# Side-chain changes in a nanobody designed against an Acinetobacter NlpC/P60 protein

The target was an NlpC/P60 domain-containing protein from Acinetobacter, possibly a single domain of it: MIEQLLNRERRADYDCQDFVNEAWELITGEDLAQRLLDHQNHRKLLERLDEPVSPCLVYFSSARYENHVGLFYSGKVLHLANAAQYVPLDLIFGFDQCEFYR

The starting nanobody, numbered sequentially along its chain, was: QVQLQESGGGLVQAGGSLRLSCAASGTTSSIKAMGWYRQAPGKEREFVAAIYSSGSTYYADSVKGRFTISRDNAKNTVYLQMNSLKPEDTAVYYCAVRLRTRDIRGMPSYWGQGTQVTVSS

Backbone model:
Amino acid sequence: MIEQLLNRERRADYDCQDFVNEAWELITGEDLAQRLLDHQNHRKLLERLDEPVSPCLVYFSSARYENHVGLFYSGKVLHLANAAQYVPLDLIFGFDQCEFYR
Amino acid sequence: QVQLQESGGGLVQAGGSLRLSCAASGTTSSIKAMGWYRQAPGKEREFVAAIYSSGSTYYADSVKGRFTISRDNAKNTVYLQMNSLKPEDTAVYYCAVRLRTRDIRGMPSYWGQGTQVTVSS
């Protein structure tokens, strides 16, 4: 039921993390922003994964550019470039590595 | 190492068509997928279309039905047929390849230099 997310566009007040927070809540019913706050406060740490599971967070990084976040779901990644995209992880180019969390 | 050479960009009126080509050379046996990204001024690069070595294709929603990606395996060349072009398609189009890896967390890829597509109204 993710089709409603595919019209999202990047704005000054809506970035890749905001999109993933919205998508996480739609898919799981959980408040990801609260979950991330709990992690920062050392109360319920995120679990780092060696391979993705559906759903999980995907953090993208490179040596030169800002980090990026997406949501792995049903074999593909939801993320906000200029606009929302839902594509296989293999087809998200431009980063050096990624990490998976839940 | 892989080298990529794009061609086929140019100026076209809205509603028109262009065909982009990207030839890969060098150590091409490890290529898992080839595709196209684009970047308009003031925007980030965004996915357009890709084709796996297996033949499976994927398209961004904004181009689906208008763009077609295809591959000539013998030449290690991919093509992007762009029909019904709109001013919003104006961008530098980059060819890119994804390499096979054992570790899914590694994301090695190579990029071309880009080719300009300008769609006037």
């Amino acid at each position: 039921m993710i089709e409603q997310l595919l019209n999202r566009e990047r704005r000054a007040d809506y970035d890749c993390q905001d999109f993933v927070n919205e998508a996480w809540e739609l898919i799981t019913g959980e408040d990801l922003a609260q979950r991330l706050l709990d992690h920062q406060n050392h109360r319920k740490l995120l679990e780092r994964l060696d391979e993705p599971v559906s759903p999980c967070l995907v953090y993208f990084s490179s040596a030169r550019y800002e980090n990026h976040v997406g949501l792995f779901y049903s074999g593909k990644v939801l993320h906000l470039a200029n606009a929302a995209q839902y594509v296989p992880l293999d087809l998200i180019f431009g980063f050096d590595q990624c990490e998976f969390y839940r | 190492q892989v080298q990529l050479q794009e061609s086929g960009g140019g100026l076209v009126q809205a509603g028109g068509s262009l065909r982009l080509s990207c030839a890969a050379s060098g150590t091409t046996s490890s290529i898992k997928a080839m595709g196209w990204y684009r970047q308009a001024p003031g925007k980030e690069r965004e996915f357009v279309a890709a084709i796996y070595s297996s033949g499976s294709t994927y398209y961004a929603d904004s181009v689906k039905g208008r763009f077609t990606i295809s591959r000539d395996n013998a030449k290690n060349t991919v093509y992007l047929q762009m029909n019904s072009l709109k001013p919003e398609d104006t961008a530098v189009y980059y060819c890119a390849v994804r390499l096979r890896t054992r570790d899914i967390r590694g994301m090695p890829s190579y990029w071309g230099q880009g080719t300009q597509v300008t769609v006037s109204s």

All structures and binding outcomes were computed, and none was measured in an experiment.

(1) The first design carried A96V/M107R, both in the binder's CDR3. Ala96 had rested against target Phe93, while Met107 had contacted target Phe60 and the stretch from Phe95 to Cys98, pairing its backbone with that of Asp96. The modelled interface improved, and this design became the parent sequence. Val96 stayed on target Phe93, which binder Ser109 now also touched. Arg107 kept the backbone pairing, lay against target Leu89, Gln97 and Cys98, and hydrogen-bonded to the backbone of Leu89 and Ile92. Arginine can donate hydrogen bonds to backbone carbonyls where methionine cannot, and valine offers more nonpolar surface than alanine. Either change may have helped.

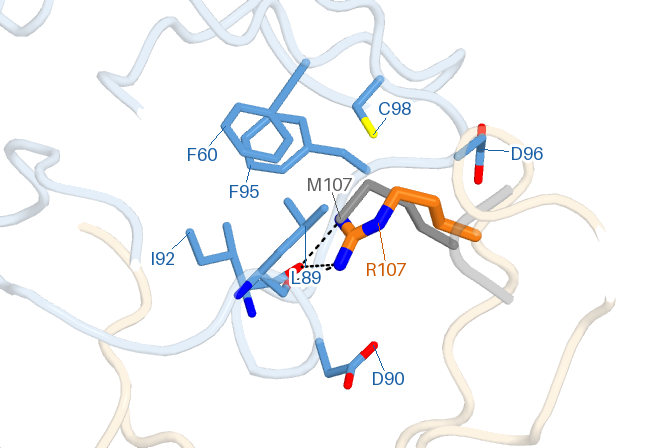
M107R near target Leu89, Ile92, Phe95, Asp96 and Cys98, with the old side chain gray, the new one orange and target residues blue. Dashes in these pictures mark polar contacts in a single prediction; the text goes by what most predictions agree on, which may be fewer bonds.

(2) Y52W replaced a CDR2 tyrosine that had hydrogen-bonded to target Asp90 and lain against both Asp90 and Leu91. The result was a far poorer predicted binder, and the parent sequence was kept. No reliable binding position emerged, so the new contacts were unknown. Tryptophan is larger and has no hydroxyl group, and it may have fitted badly in a space that suited tyrosine.

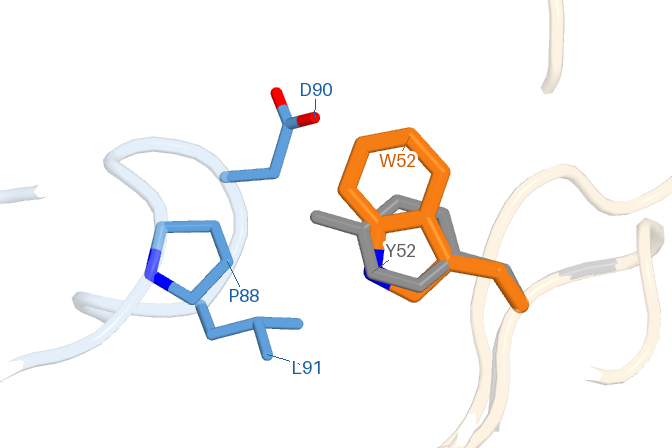
Y52W, overlaid on the parent pose, with target Pro88, Asp90 and Leu91.

(3) Y52F/I104F removed the hydroxyl through which binder Tyr52 had reached target Asp90, and enlarged a CDR3 residue that had touched target Phe100. The modelled interface deteriorated sharply, and neither change was kept. The nanobody could not be placed with confidence. Loss of the hydrogen bond and crowding by a rigid ring at position 104 were both plausible causes, which this design could not separate.

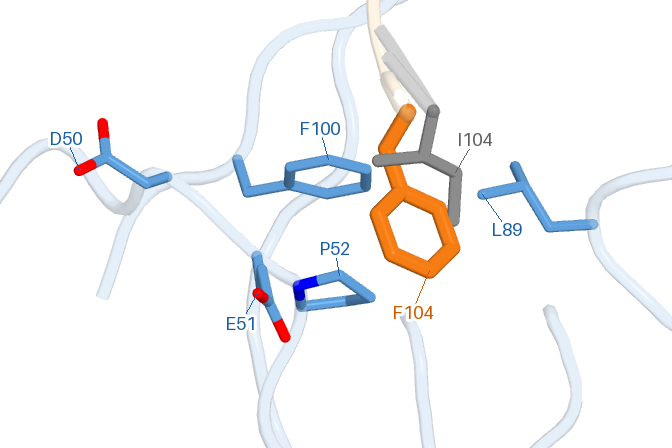
I104F with target Asp50, Pro52, Leu89 and Phe100.

(4) K32R altered the CDR1 lysine that had lain against target Asp90 and formed a salt bridge with it. This design was a much poorer predicted binder and was set aside. Arg32 still made the salt bridge, and binder Arg45 gained a contact with target Tyr65. However, binder Glu46 lost its hydrogen bond to target Asn82, binder Arg98 no longer packed against target Asp90, and binder Arg107 left target Gln97. Keeping the charge was evidently not enough. The broader guanidinium group may have shifted the binder, although the contacts did not clearly account for so large an effect.

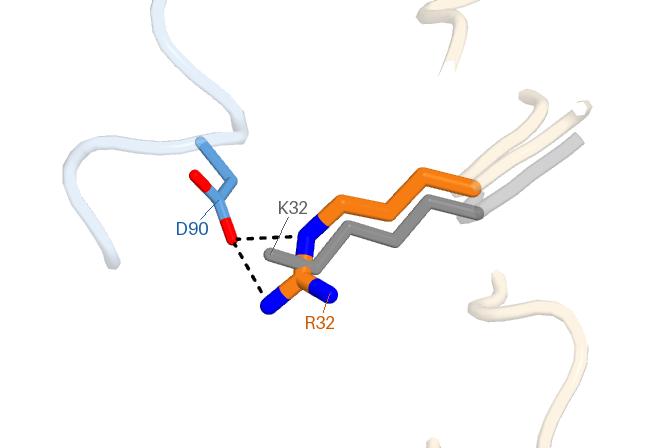
K32R beside target Asp90.

(5) Y52I/Y58V exchanged two CDR2 tyrosines for branched aliphatic residues. Tyr52 had engaged target Asp90 and Leu91, and Tyr58 had covered target Pro88 and Leu91. The modelled interface deteriorated, leaving the parent sequence in place. Ile52 touched the same residues without the hydrogen bond, and Val58 contacted target Val87 and Leu91. In the framework, Phe47 moved from target Leu91 to Phe93, and Tyr37 lost its hydrogen bond to the Leu91 backbone. The binder appeared to have settled differently at the expense of polar contacts, though neither change could be singled out.

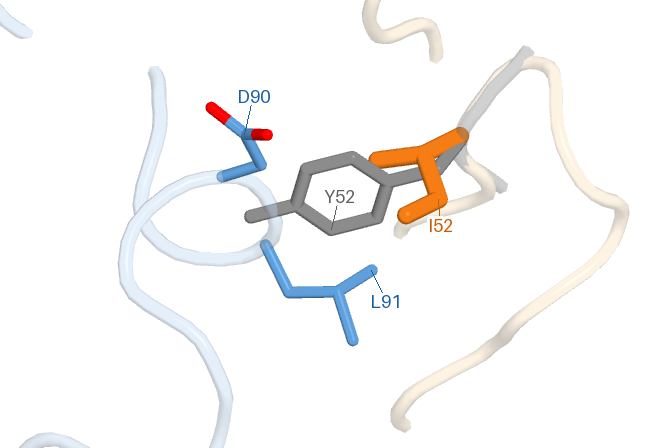
Y52I with target Asp90 and Leu91, the parent binder overlaid on the new pose.

(6) Y58P put proline in place of the binder ring that had rested on target Pro88 and Leu91. Predicted binding fell steeply, and the change was dropped. The model gave no dependable arrangement of the two proteins. Proline restricts the backbone and lacks an amide hydrogen, so it may have disturbed the strand leading out of CDR2.

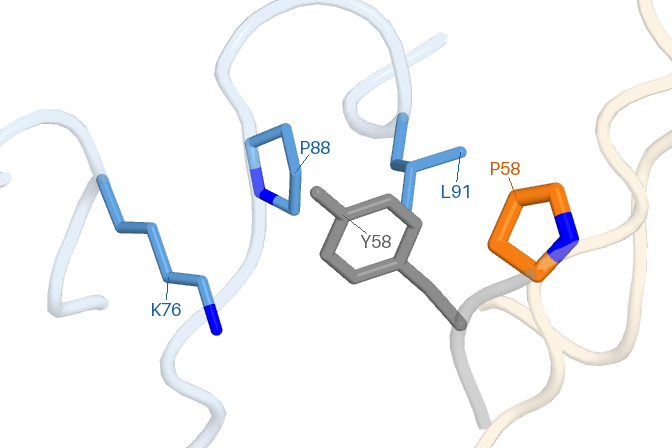
Y58P near target Lys76, Pro88 and Leu91.

(7) Y58Q/R107H changed both CDR2 and CDR3. Tyr58 had contacted target Pro88 and Leu91, and Arg107 had hydrogen-bonded to the backbone of target Leu89, Ile92 and Asp96. The pair gave a far poorer predicted binder and was not retained. Its position on the target was uncertain. Histidine is shorter than arginine and mostly uncharged, so it probably could not reach the carbonyls of Leu89 and Ile92, but Gln58 may also have contributed.

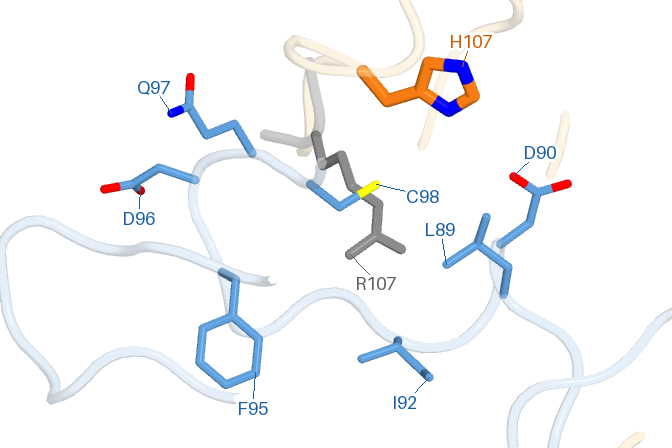
R107H among target Leu89, Ile92 and Phe95 to Cys98.

(8) V96T replaced one methyl group of the binder valine, which had sat against target Phe93, with a hydroxyl. The modelled interface deteriorated severely, and valine was kept. No trustworthy complex was obtained. Because the two side chains have nearly the same shape, polarity was the likely cause: a hydroxyl buried against a phenyl ring gives up water without gaining a good hydrogen-bond partner.

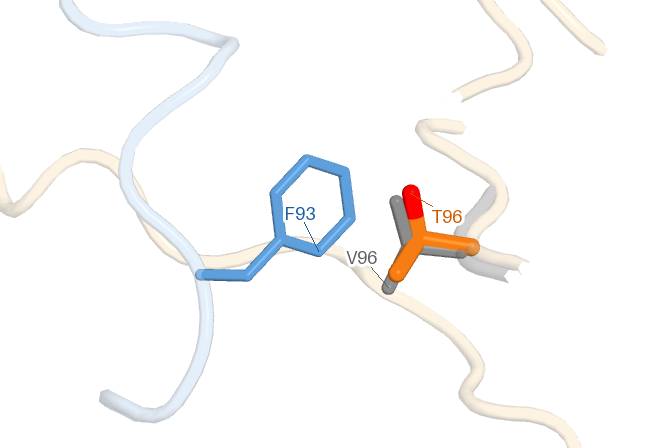
V96T, overlaid on the parent pose, beside target Phe93.

(9) Y58S shortened the binder side chain that had covered target Pro88 and Leu91 to a small polar one. This design was a better predicted binder and became the parent sequence. Ser58 only grazed those two residues, while binder Arg107 added contacts with target Phe60, Phe95 and Asp96. Binder Glu44 lost a salt bridge to target Arg10, and binder Arg98 no longer packed against target Asp90. The ring at position 58 was therefore dispensable. Its removal may have let CDR3 sit more closely, although the local contacts did not explain the gain.

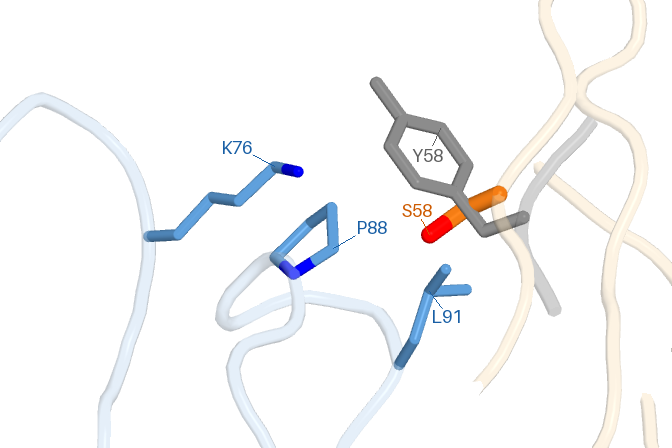
Y58S near target Lys76, Pro88 and Leu91.

(10) V96A/I104L restored the original alanine where Val96 had met target Phe93, and moved the branch point of Ile104, which had touched target Glu51, Pro52 and Phe100. The modelled interface deteriorated greatly, so both changes were discarded. The binding position was left unresolved. Alanine may have covered Phe93 less well, but the starting design had formed an interface with it, so the altered shape of Leu104 may also have mattered.

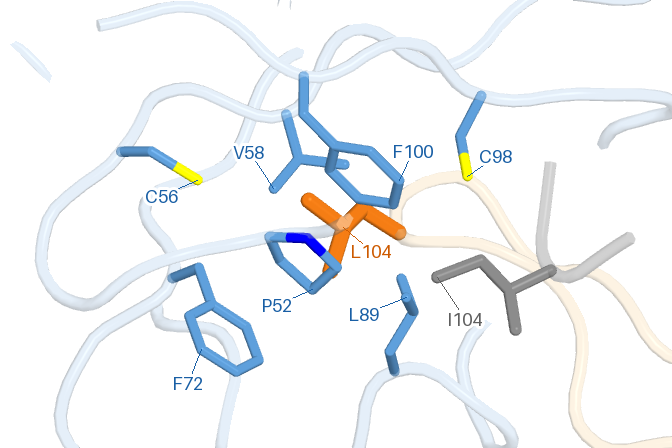
I104L, overlaid on the parent pose, with target Pro52, Leu89, Cys98 and Phe100.

(11) Y52W was tested again, now alongside Ser58. In this parent sequence, binder Tyr52 still hydrogen-bonded to target Asp90 and touched Leu91. Tryptophan once more gave a far poorer predicted binder and was not adopted. No convincing complex formed, which suggested that trimming position 58 had not made the larger ring any easier to accommodate.

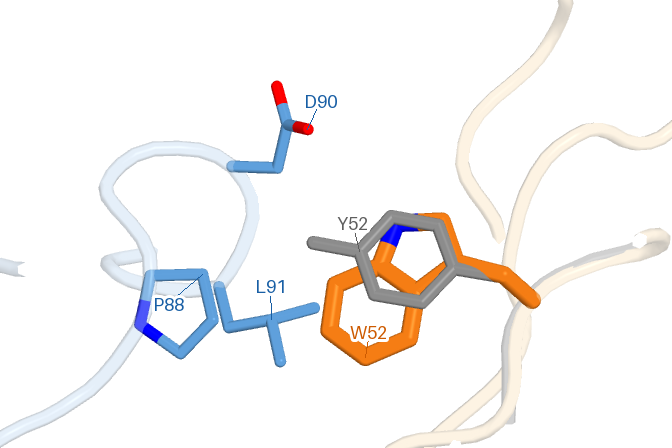
Y52W, overlaid on the Ser58 parent pose, with target Pro88, Asp90 and Leu91.

(12) R105W/R107T replaced two CDR3 arginines. Arg105 had formed a salt bridge with target Asp50, despite lying near target Arg48, and had contacted Phe100 and paired its backbone with Cys98. Arg107 had spanned target Phe60, Leu89, Ile92 and Phe95 to Cys98. The modelled interface deteriorated drastically, and both arginines stayed. The model could not settle on a binding position. Tryptophan cannot form the salt bridge and threonine lacks arginine's reach, so either change could have loosened the loop from the target.

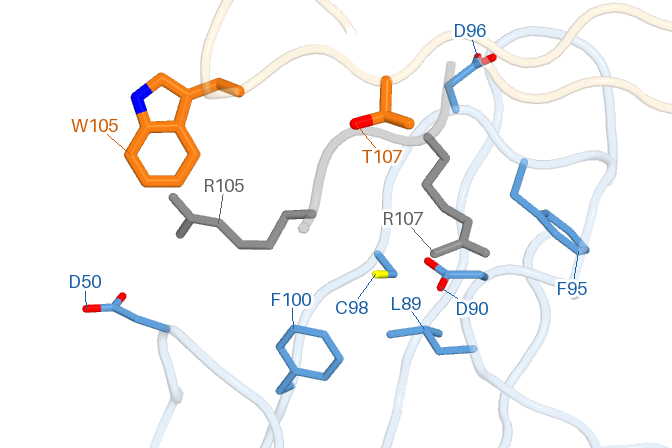
R105W/R107T, overlaid on the parent pose, with target Asp50, Leu89, Asp96, Cys98 and Phe100.

(13) A50M/R107H enlarged the CDR2 alanine that had touched target Leu91 and shortened the arginine that had bonded to the backbone of target Leu89 and Ile92. A much poorer predicted binder resulted, and the parent sequence stood. No placement was credible enough to show new contacts. Methionine may have crowded Leu91. Both designs containing His107 had now fared badly, which cast suspicion on that residue, although it was never tested alone.

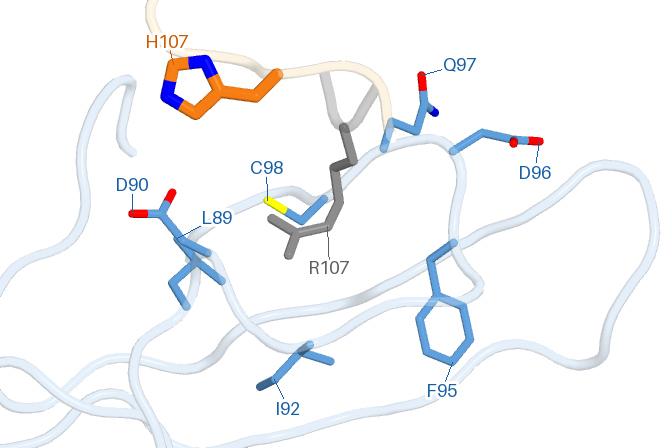
R107H, overlaid on the parent pose, with target Leu89, Ile92 and Phe95 to Cys98.

(14) K32R was repeated in the Ser58 background, where binder Lys32 still formed its salt bridge with target Asp90. Again the modelled interface deteriorated sharply, and lysine was retained. This time the complex could not be modelled reliably. The two results suggested that the site depended on the size and geometry of lysine as well as on its charge.

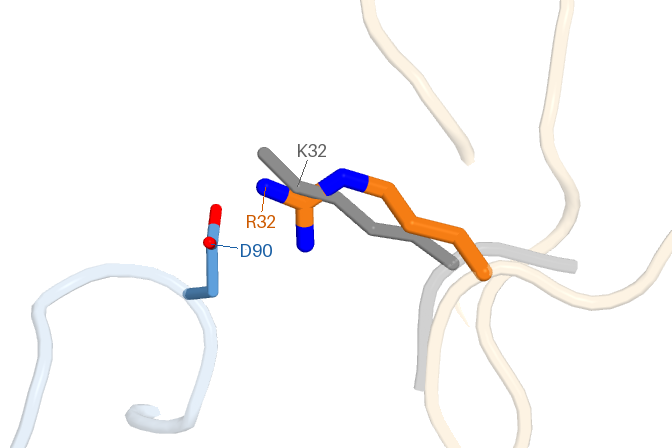
K32R, overlaid on the Ser58 parent pose, beside target Asp90.

(15) S109E lengthened a CDR3 residue that had touched target Phe93 and gave it a negative charge. The modelled interface improved, and the change entered the parent sequence. Glu109 kept the contact with Phe93 and added a hydrogen bond to the backbone of target Gly94. The longer side chain probably brought its carboxylate within reach of a backbone amide that serine had left unused.

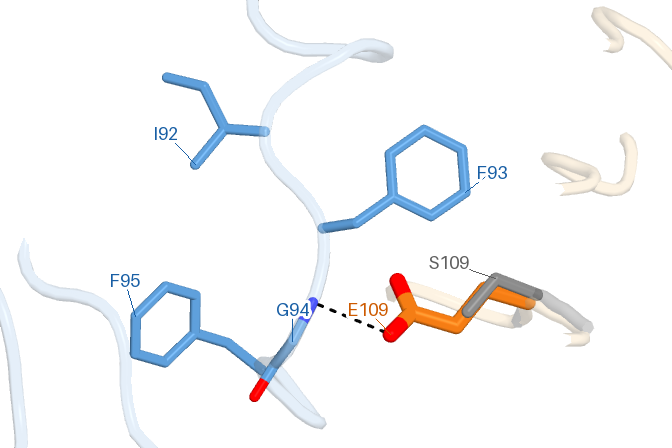
S109E beside target Ile92, Phe93, Gly94 and Phe95.

(16) Y52H put a smaller polar ring in place of the binder tyrosine that had engaged target Asp90 and Leu91. The design was a far poorer predicted binder and was not carried forward. His52 touched only Leu91. Although binder Ala33 gained a contact with target Asp90, binder Lys32 lost its salt bridge there, and binder Tyr37 lost its hydrogen bonds to the backbone of target Leu91 and Phe93. These wider losses suggested that Tyr52 helped to hold this whole target loop in position against the binder.

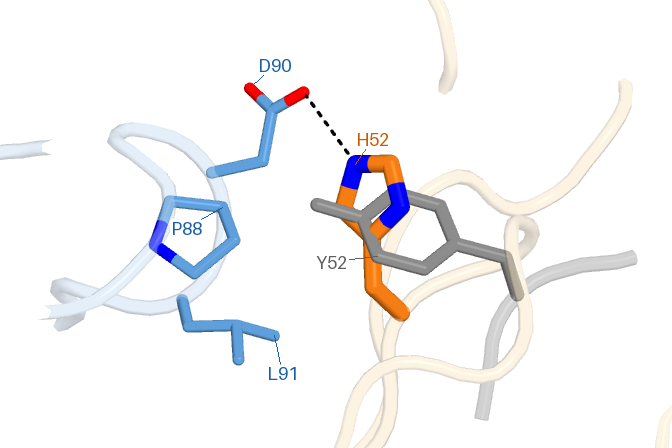
Y52H with target Pro88, Asp90 and Leu91.

(17) E109D removed one methylene from the binder glutamate that had touched target Phe93 and bonded to the Gly94 backbone. The modelled interface was essentially unchanged, and Glu109 remained. Asp109 preserved both interactions, suggesting that a carboxylate of either length could serve. Binder Trp111 gained a contact with target Gly94, while binder Tyr52 lost its hydrogen bond to target Asp90. That bond alone was thus unlikely to explain the preference for tyrosine at position 52.

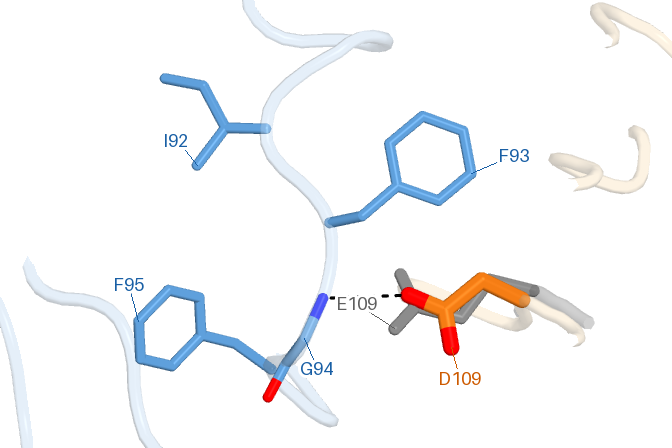
E109D beside target Ile92, Phe93, Gly94 and Phe95.

Design 15 was the best overall. It carried Y58S/A96V/M107R/S109E, had a confidently modelled interface, and was a far better predicted binder than the starting nanobody.

Its sequence was: QVQLQESGGGLVQAGGSLRLSCAASGTTSSIKAMGWYRQAPGKEREFVAAIYSSGSTSYADSVKGRFTISRDNAKNTVYLQMNSLKPEDTAVYYCVVRLRTRDIRGRPEYWGQGTQVTVSS

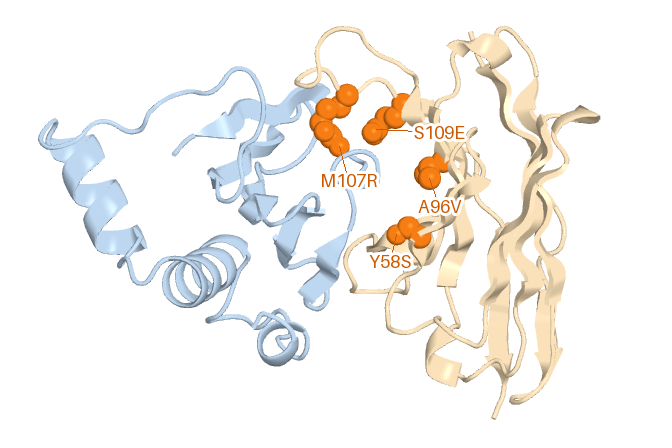
The final complex, with the target pale blue, the binder pale orange and the side chains that differ from the start shown as orange spheres.

The predictions favored a binder that gripped the target loop from Leu89 to Gly94 and paired its CDR3 backbone with target Asp96 and Cys98. Around target Asp90 and Leu91, they favored lysine at binder position 32 and tyrosine at 52, with a small alanine retained at 50. Target Phe93 was best served by a compact nonpolar residue at binder position 96, supported by Tyr37, Arg98 and Trp111. The exposed backbone of the target loop suited a long hydrogen-bond donor, arginine, at binder position 107 and a carboxylate at 109. Binder position 58 did best with a small serine.

Binder Ile104 against target Phe100 and binder Arg105 against target Asp50 were retained, but were changed only in pairs, so their individual importance was less certain. The framework contacts with target Asn82, Gln85 and Val87 were not tested directly. The predictions argued against arginine at binder position 32, any of the tested replacements for Tyr52, proline at 58 and a hydroxyl at 96, and, more tentatively, against a shorter side chain at 107.